# Nanobody design against a Yersiniaceae Zn-binding protein

The target is a putative Zn-binding protein involved in type VI secretion, from Yersiniaceae.

Target sequence: MTKPIIVLGDKTDHGGVVTTACSGFKSQGSLVACEGDTVVCPQHGTTVIIGHAQGFSVGGKNVAREGDQTSCGARLIARHYSLSSGR

Starting nanobody, numbered sequentially along the chain: QVKLEESGGGLVQAGGSLRLSCAASGSVSSLNVVGWFRQAPGKEREFVADINLRRDSTYYADSVKGRFTIYRDNYKNTVYLQMNSLKPEDTAVYYCNAFSLRRRKNYWGQGTQVTVSS

Predicted starting complex, target first:
Amino acid sequence: MTKPIIVLGDKTDHGGVVTTACSGFKSQGSLVACEGDTVVCPQHGTTVIIGHAQGFSVGGKNVAREGDQTSCGARLIARHYSLSSGR
Amino acid sequence: QVKLEESGGGLVQAGGSLRLSCAASGSVSSLNVVGWFRQAPGKEREFVADINLRRDSTYYADSVKGRFTIYRDNYKNTVYLQMNSLKPEDTAVYYCNAFSLRRRKNYWGQGTQVTVSS
């Protein structure tokens, strides 16, 4: 079961929010975030999404999914469960 | 290394406006993102807005969208936060934050107080 993808504006378990989505790709009107995109953290300032080796790539970067970490150790939370592949 | 100097805070009546400035000096060519956080008494620090210096893209917290505008002046290495339609809930210390991806480092200003009276 593939975890939901992360889009611009999604939150973290540190209270952070995804602030860039450099893929240019939209899913249901929301811009898809990838490794290297920025996430602001109230506790740690500006951080970046850590990519993983598996999953779909866009522009040579892995798409971020729920549970992926940022550089400060926060975990990304998908707000749009309908965006998961489920497939 | 980067030094951030904030200015523009103060006391303003509800409905008024202020413009905050964050002037960056030092190794400023390495900066990717500059933005603002704020902390009200007894509350956790929260994100306000940022600007990506590579793409000129901006992002705003929902609580300030439509009222605040972030923009930059490349000649002065300065990022501005124009705050319009201020509410008492906007009262906080505002901190500038700059991030360098290459250096993997955040830089913080000392903070500037904004007080909105009703």
């Amino acid at each position: 079961m593939t975890k939901p993808i992360i889009v611009l504006g999604d939150k973290t378990d540190h209270g952070g929010v995804v602030t860039t989505a450099c893929s240019g790709f939209k899913s249901q009107g929301s811009l898809v975030a990838c490794e290297g995109d920025t996430v602001v953290c109230p506790q740690h300032g500006t951080t970046v999404i850590i990519g993983h080796a598996q999953g779909f790539s866009v522009g040579g970067k892995n798409v971020a999914r729920e549970g992926d970490q940022t550089s400060c150790g926060a975990r990304l939370i998908a707000r749009h469960y309908s965006l998961s592949s489920g497939r | 290394q980067v030094k951030l100097e904030e200015s523009g805070g103060g006391l303003v009546q509800a409905g008024g406006s202020l413009r905050l400035s964050c002037a960056a000096s030092g190794s400023v060519s390495s900066l990717n993102v500059v933005g603002w956080f704020r902390q009200a008494p007894g509350k956790e620090r929260e994100f306000v807005a940022d600007i990506n210096l590579r793409r000129d893209s901006t992002y705003y917290a929902d609580s300030v969208k439509g009222r605040f505008t972030i923009y930059r002046d490349n000649y002065k290495n300065t990022v501005y936060l124009q705050m319009n339609s201020l509410k008492p809930e906007d009262t906080a210390v505002y901190y500038c934050n700059a991030f360098s991806l290459r250096r993997r480092k955040n830089y913080w200003g000392q903070g500037t107080q904004v007080t909105v009276s009703s």

Every structure and every effect on binding described here is computed, not measured.

## CDR3 and the target from H44 to V48 and at S71

The first design carries R104L in CDR3, and it beats the starting nanobody on predicted affinity. Arginine has no lasting contact with the target, whereas leucine grazes target V48 and S71. So light a touch suggests that removing the long, charged arginine may matter more than adding leucine. This becomes the working design.

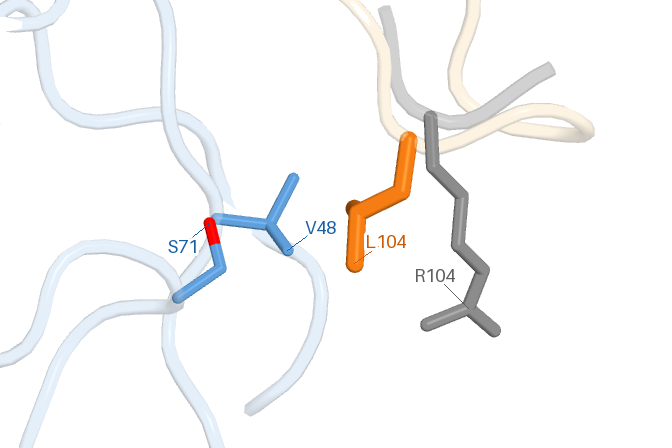
R104L beside target V48 and S71, with the old side chain gray, the new one orange and target residues blue. Dashes in these pictures mark polar contacts in a single prediction; the description keeps to bonds found in a majority of the models.

In modelled binding, L104Y puts the nanobody about on par with the working design. Tyrosine settles against target S71, where leucine only skims V48 and S71, but the closer contact brings no clear benefit. Leucine stays.

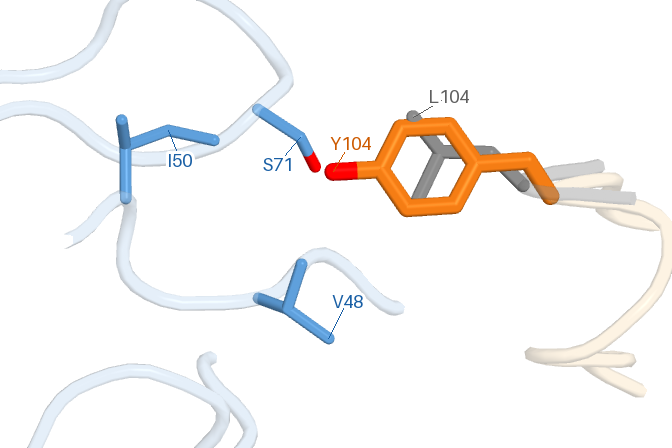
L104Y with target V48, I50 and S71.

If R55D and N106L are made together, predicted recognition of the target deteriorates sharply. In the working design, R55 of CDR2 rests on target C22, while N106 of CDR3 hydrogen-bonds to the backbone of target H44 and T46 and lies against G45 and T46. Leucine's side chain cannot form such bonds, and aspartate reverses the charge at 55. Either could be responsible, and the variant has no reliable bound structure to inspect.

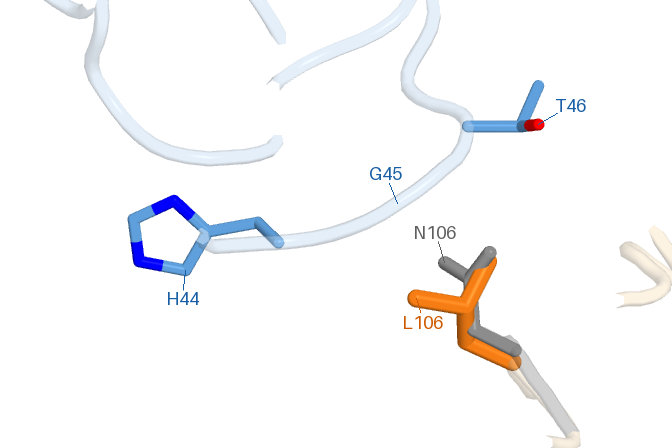
N106L overlaid on the earlier pose, with target H44, G45 and T46.

The pair F99N and N106S greatly weakens predicted binding, leaving the nanobody's placement uncertain. Binder F99 normally covers target T46 and V48, strand residues whose methyl groups suit an aromatic ring. Asparagine gives up that nonpolar surface, while serine at 106 may be too short to reach the target backbone.

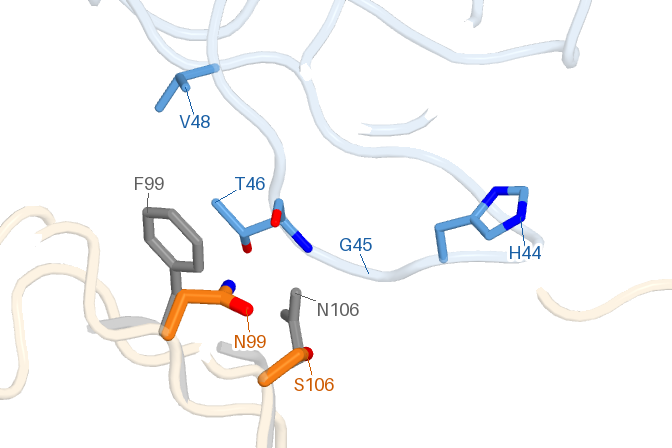
F99N and N106S overlaid on the earlier pose, with target H44, G45, T46 and V48.

Against the working design, the L104S variant roughly ties on predicted affinity. Serine loses the faint contacts with target V48 and S71 at no evident cost, supporting the idea that the earlier gain comes from removing arginine. The working design keeps L104.

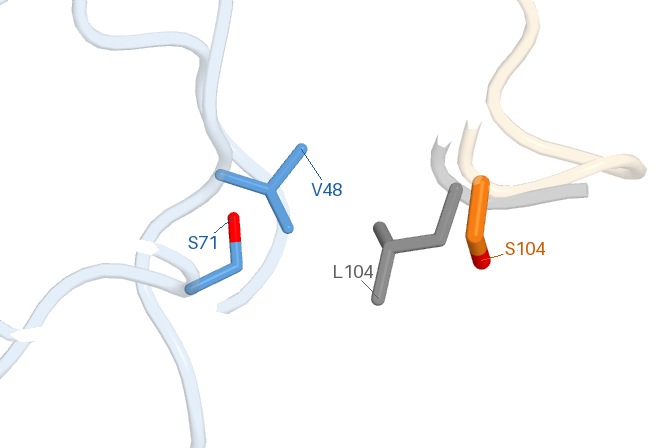
L104S with target V48 and S71.

Combining L104Y with N106Q makes the nanobody far inferior in computed binding, with no dependable bound arrangement. Because L104Y alone is about neutral, suspicion falls on N106Q. Glutamine retains the amide but adds a methylene group, which may misalign it with the backbone of target H44 and T46. Hydrogen bonds need suitable distances and angles as well as suitable groups.

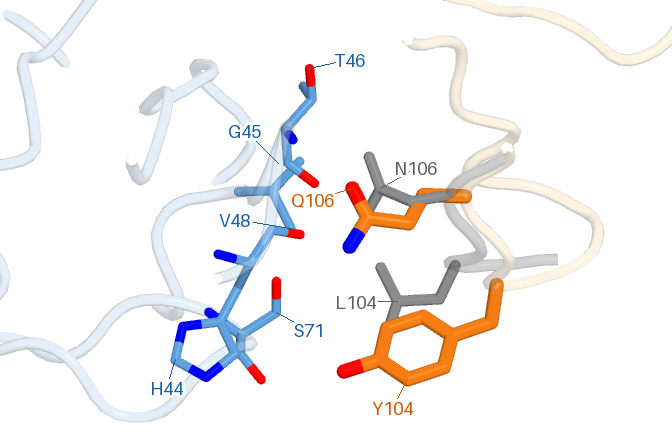
L104Y and N106Q overlaid on the earlier pose, with target H44 to T46, V48 and S71.

## CDR2 and the target around L8, V17 and T19

With Y59H, L101Y and N106T, recognition is expected to fall steeply. Binder Y59 lies on target L8, V17 and T19, whereas histidine sits against T20. Tyrosine at 101 meets target V48, as leucine does. Threonine at 106 loses the backbone hydrogen bonds and only brushes target H44, T46 and T47.

The changes spread further: framework R45 loses its hydrogen bonds to the backbone of target P42 and Q43. Binder N97 gains contact with target G45 and a bond to the T46 backbone, and binder F99 reaches target T47, but these apparently cannot compensate.

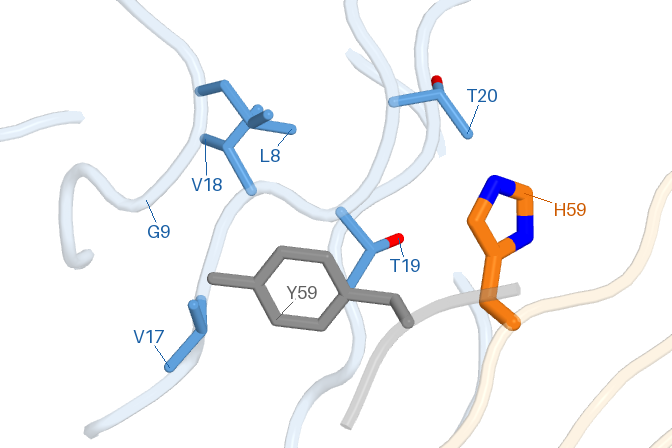
Y59H with target L8, G9 and V17 to T20.

Introducing Y59N and L104G severely weakens modelled binding, and no trustworthy complex emerges. Asparagine is smaller and more polar than the ring that covers target L8, V17 and T19. The slight contacts of binder L104 appear dispensable, although glycine could also loosen CDR3, so Y59N cannot take all the blame.

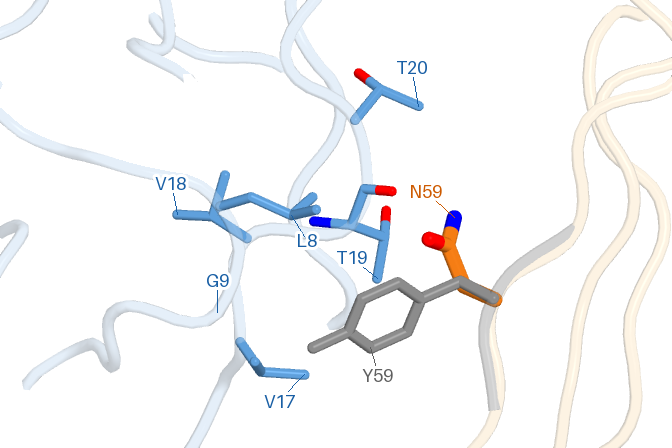
Y59N overlaid on the earlier pose, with target L8, G9 and V17 to T20.

The design with D50T, Y59W and N106R loses heavily on predicted affinity and cannot be placed with confidence. Binder D50 only grazes target T19 and V40, so the other two mutations disturb more substantial contacts. Tryptophan may crowd the tyrosine's site, and arginine is probably too long to reproduce asparagine's backbone bonds.

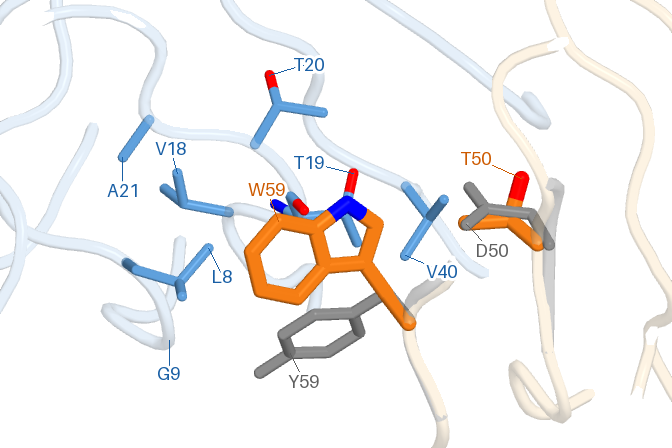
Y59W and D50T overlaid on the earlier pose, with target residues including L8, T19 and V40.

In predicted binding, D50G, Y59F and F99Y leave the nanobody far below the working design. Glycine removes the side chain near target T19 and V40, the ring facing target L8 and V17 loses a hydroxyl, and the ring on target T46 and V48 gains one. These look modest, and without a credible pose the contacts do not explain so large a loss.

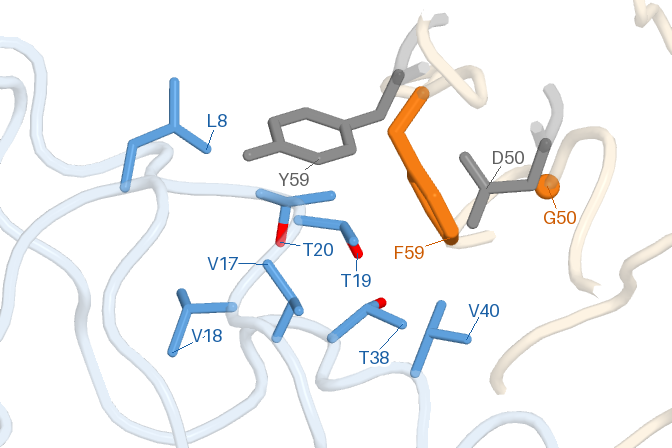
Y59F and D50G with target residues including L8, V17, T19 and V40.

Should Y59F be paired with N106G, computed recognition deteriorates greatly, and the binding geometry is again unresolved. Phenylalanine could in principle still cover target L8, V17 and T19, but glycine has no side chain to offer target H44 and T46. The missing amide is a plausible cause, though the tyrosine hydroxyl may matter too.

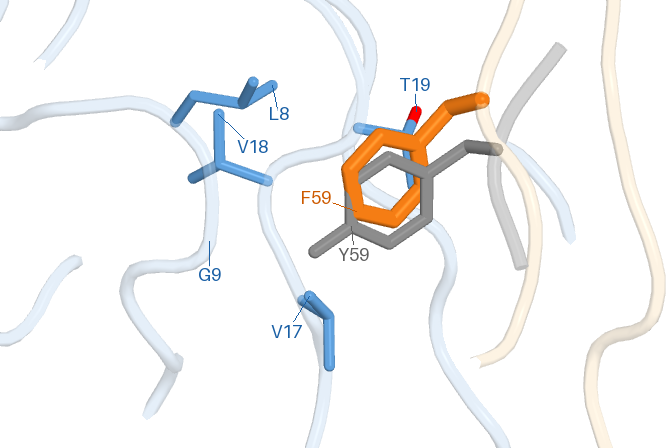
Y59F with target L8, G9 and V17 to T19.

R55E with Y59H strongly weakens predicted binding and yields no convincing pose. Glutamate reverses the charge beside target C22, and histidine offers a smaller, more polar ring to target L8 and V17. Binder N106 is intact here, so changes confined to CDR2 seem enough to undermine the interface. The working design still carries only R104L.

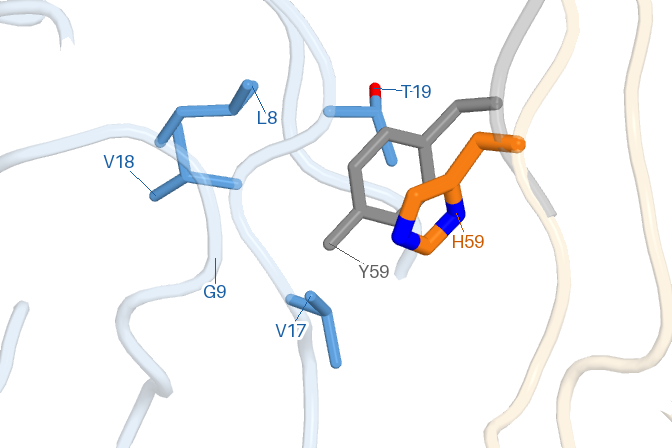
Y59H with target L8, G9 and V17 to T19.

## The three loops and the target near T20 and V48

Against the working design, the variant with N32D and L101V wins on predicted affinity. Position 32 in CDR1 has no steady target contact before or after, and valine at 101 touches target V48 more lightly than leucine does. Elsewhere, binder R55 gains a salt bridge to target D37. The benefit may therefore be indirect, perhaps through loop positioning, and cannot be assigned to either mutation. Both enter the working design.

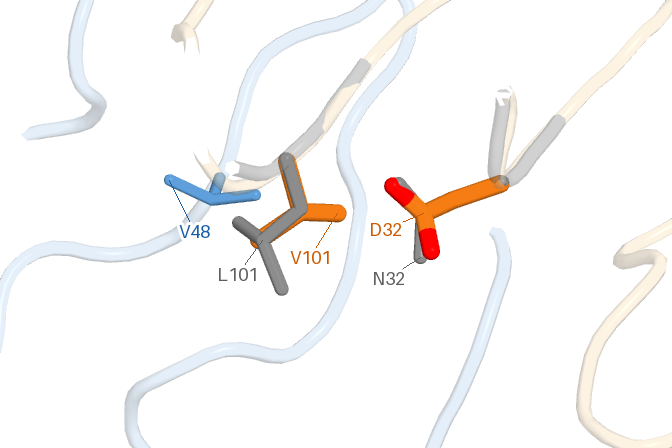
L101V and N32D with target V48.

Together, N52L, Y59W and L104G make the nanobody far inferior in modelled binding, with no reliable placement. Binder N52 only skims target T20, and L104 is similarly peripheral, while Y59 sits firmly on target L8, V17 and T19. A poorly fitting tryptophan is one explanation, and altered loop shape is another.

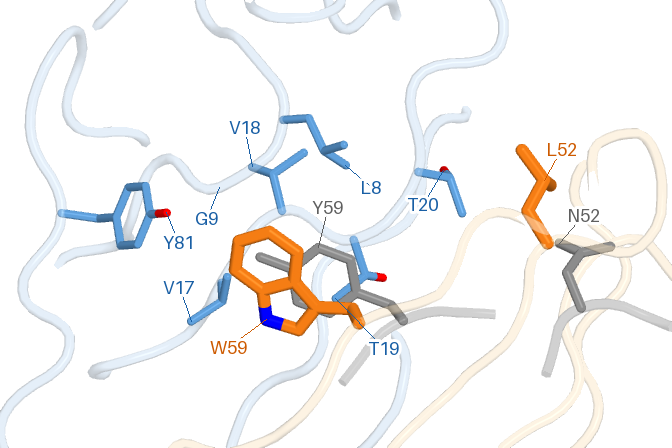
Y59W and N52L with target residues including L8, V17, T19 and T20.

If S57T is made, predicted recognition continues essentially unaltered. Serine brushes target T20 and threonine makes no persistent contact, suggesting that this touch contributes little. Serine stays.

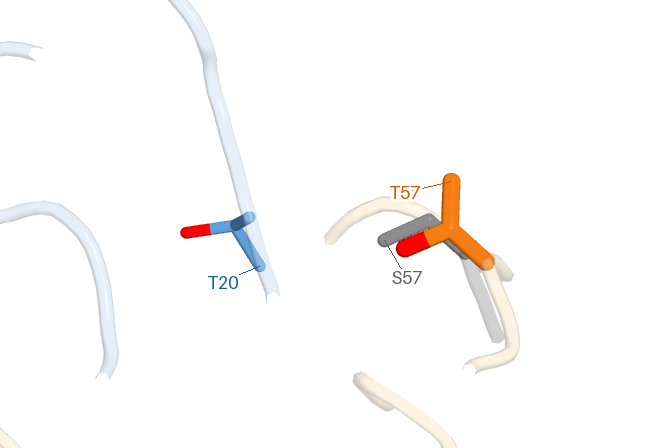
S57T with target T20.

L104W weakens predicted binding. Tryptophan presses against target V48 and S71, which leucine merely grazes, so the added contact does not explain the loss. Since tyrosine is tolerated here, the larger indole may exceed what the loop comfortably accommodates. Leucine is retained.

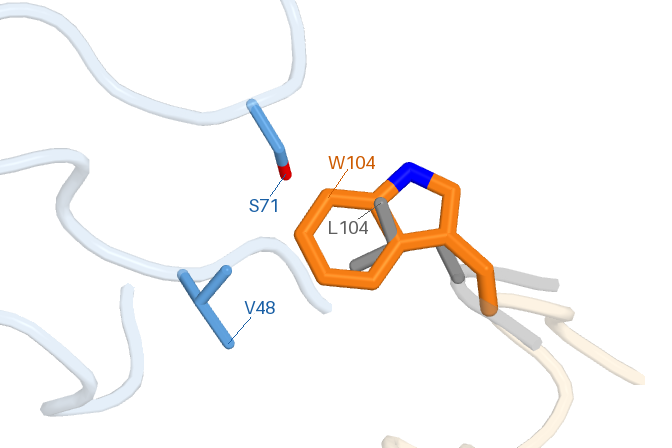
L104W with target V48 and S71.

## The target face spanning T19, V40 and T46

The design with V33T and F99Y loses to the working design on computed affinity. Binder V33 rests on target T46, whereas the similarly shaped but polar threonine only skims T38 and T46. Tyrosine at 99 keeps target T46 and V48 but loses T47, and the salt bridge from binder R55 to target D37 disappears. Both mutations bring a hydroxyl to a site that may prefer nonpolar side chains, and neither is kept.

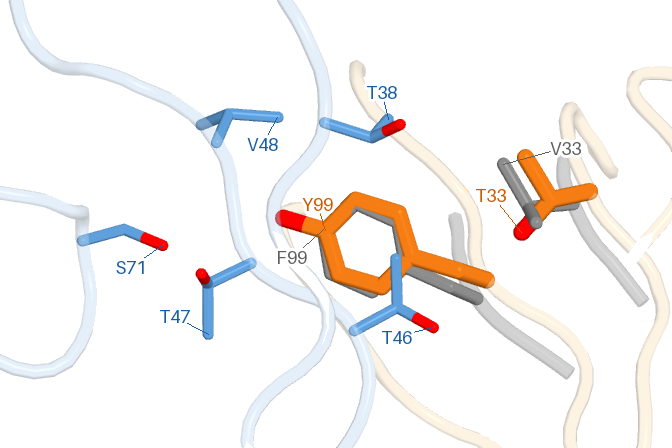
F99Y and V33T with target T38, T46 to V48 and S71.

For predicted binding, D50G with N106F makes the nanobody much worse than the working design, and its position on the target becomes uncertain. Glycine removes the light contact with target T19 and V40. Phenylalanine puts a bulky ring where the amide bonds to the backbone of target H44 and T46, a likely mismatch that agrees with the other replacements of N106.

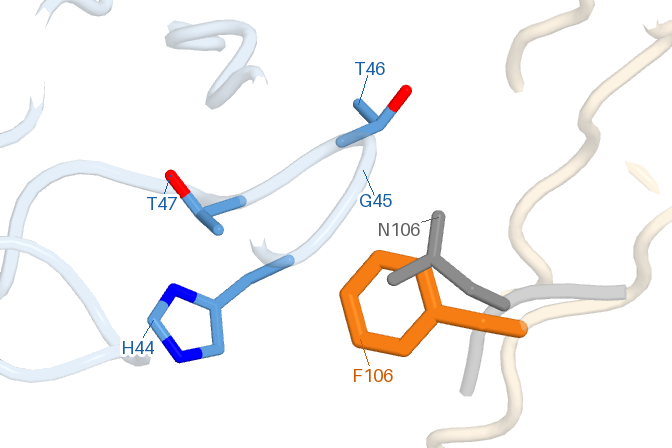
N106F overlaid on the earlier pose, with target H44 to T47.

With D50H, S100V and V101A, recognition is predicted to improve. Histidine lies against target T19 and hydrogen-bonds to it, where aspartate only grazes T19 and V40. Position 100 has no steady target contact in either form, and alanine at 101 lets go of target V48. Binder L104 settles onto target S71, while binder F47 loses target T19 and binder R55 loses its salt bridge. The histidine contact is an attractive explanation, but no design isolates it. All three mutations are carried forward.

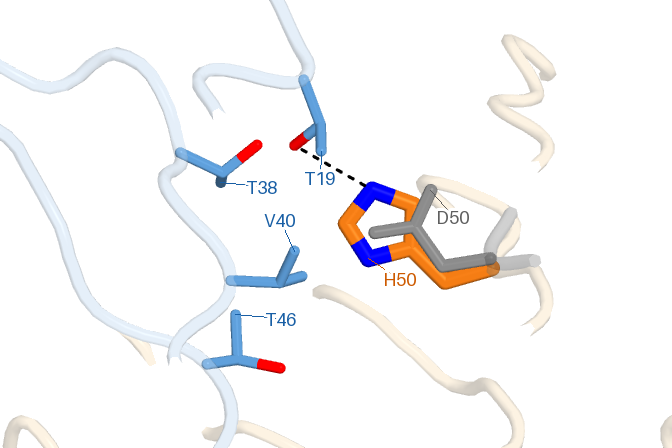
D50H with target T19, T38, V40 and T46.

## The whole interface

The best design overall carries N32D, D50H, S100V, L101A and R104L. Its predicted binding is far better than that of the starting nanobody, and its interface is modelled with confidence.

Final sequence: QVKLEESGGGLVQAGGSLRLSCAASGSVSSLDVVGWFRQAPGKEREFVAHINLRRDSTYYADSVKGRFTIYRDNYKNTVYLQMNSLKPEDTAVYYCNAFVARRLKNYWGQGTQVTVSS

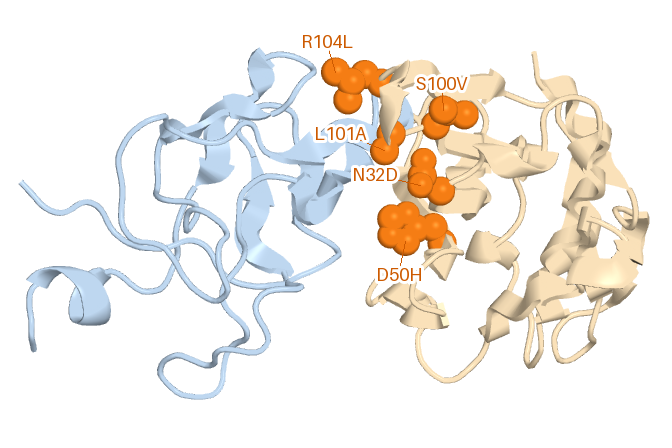
The final complex, with the target pale blue, the binder pale orange and side chains that differ from the start as orange spheres.

The predictions favor a binder that holds the target from P42 to V48 with both hydrogen bonds and nonpolar packing. Binder N106 bonds to the target T46 backbone, binder N97 also bonds to T46, and binder R45 bonds to the backbone of target P42 and Q43. Around them, binder V33 and F99 cover target T46, with F99 extending to T47 and V48, and the framework aromatics F37, F47 and W108 cover target V40 and G45 between them. Binder N97 and these framework residues are never varied, so their value is inferred from structure alone.

In CDR2, the predictions favor tyrosine at 59 over target L8, V17 and T19, arginine at 55 against target C22 and, tentatively, histidine at 50 to bond with target T19. Every design that replaces N106 or Y59 fares far worse, although each also carries other mutations.

The predictions also argue against acidic residues at 55 and added polarity at 33 and 99, again on the evidence of combined mutations. There is more freedom at the edge of the interface: position 101 can be small, and 104 accepts leucine, serine or tyrosine, while arginine and tryptophan are best avoided there.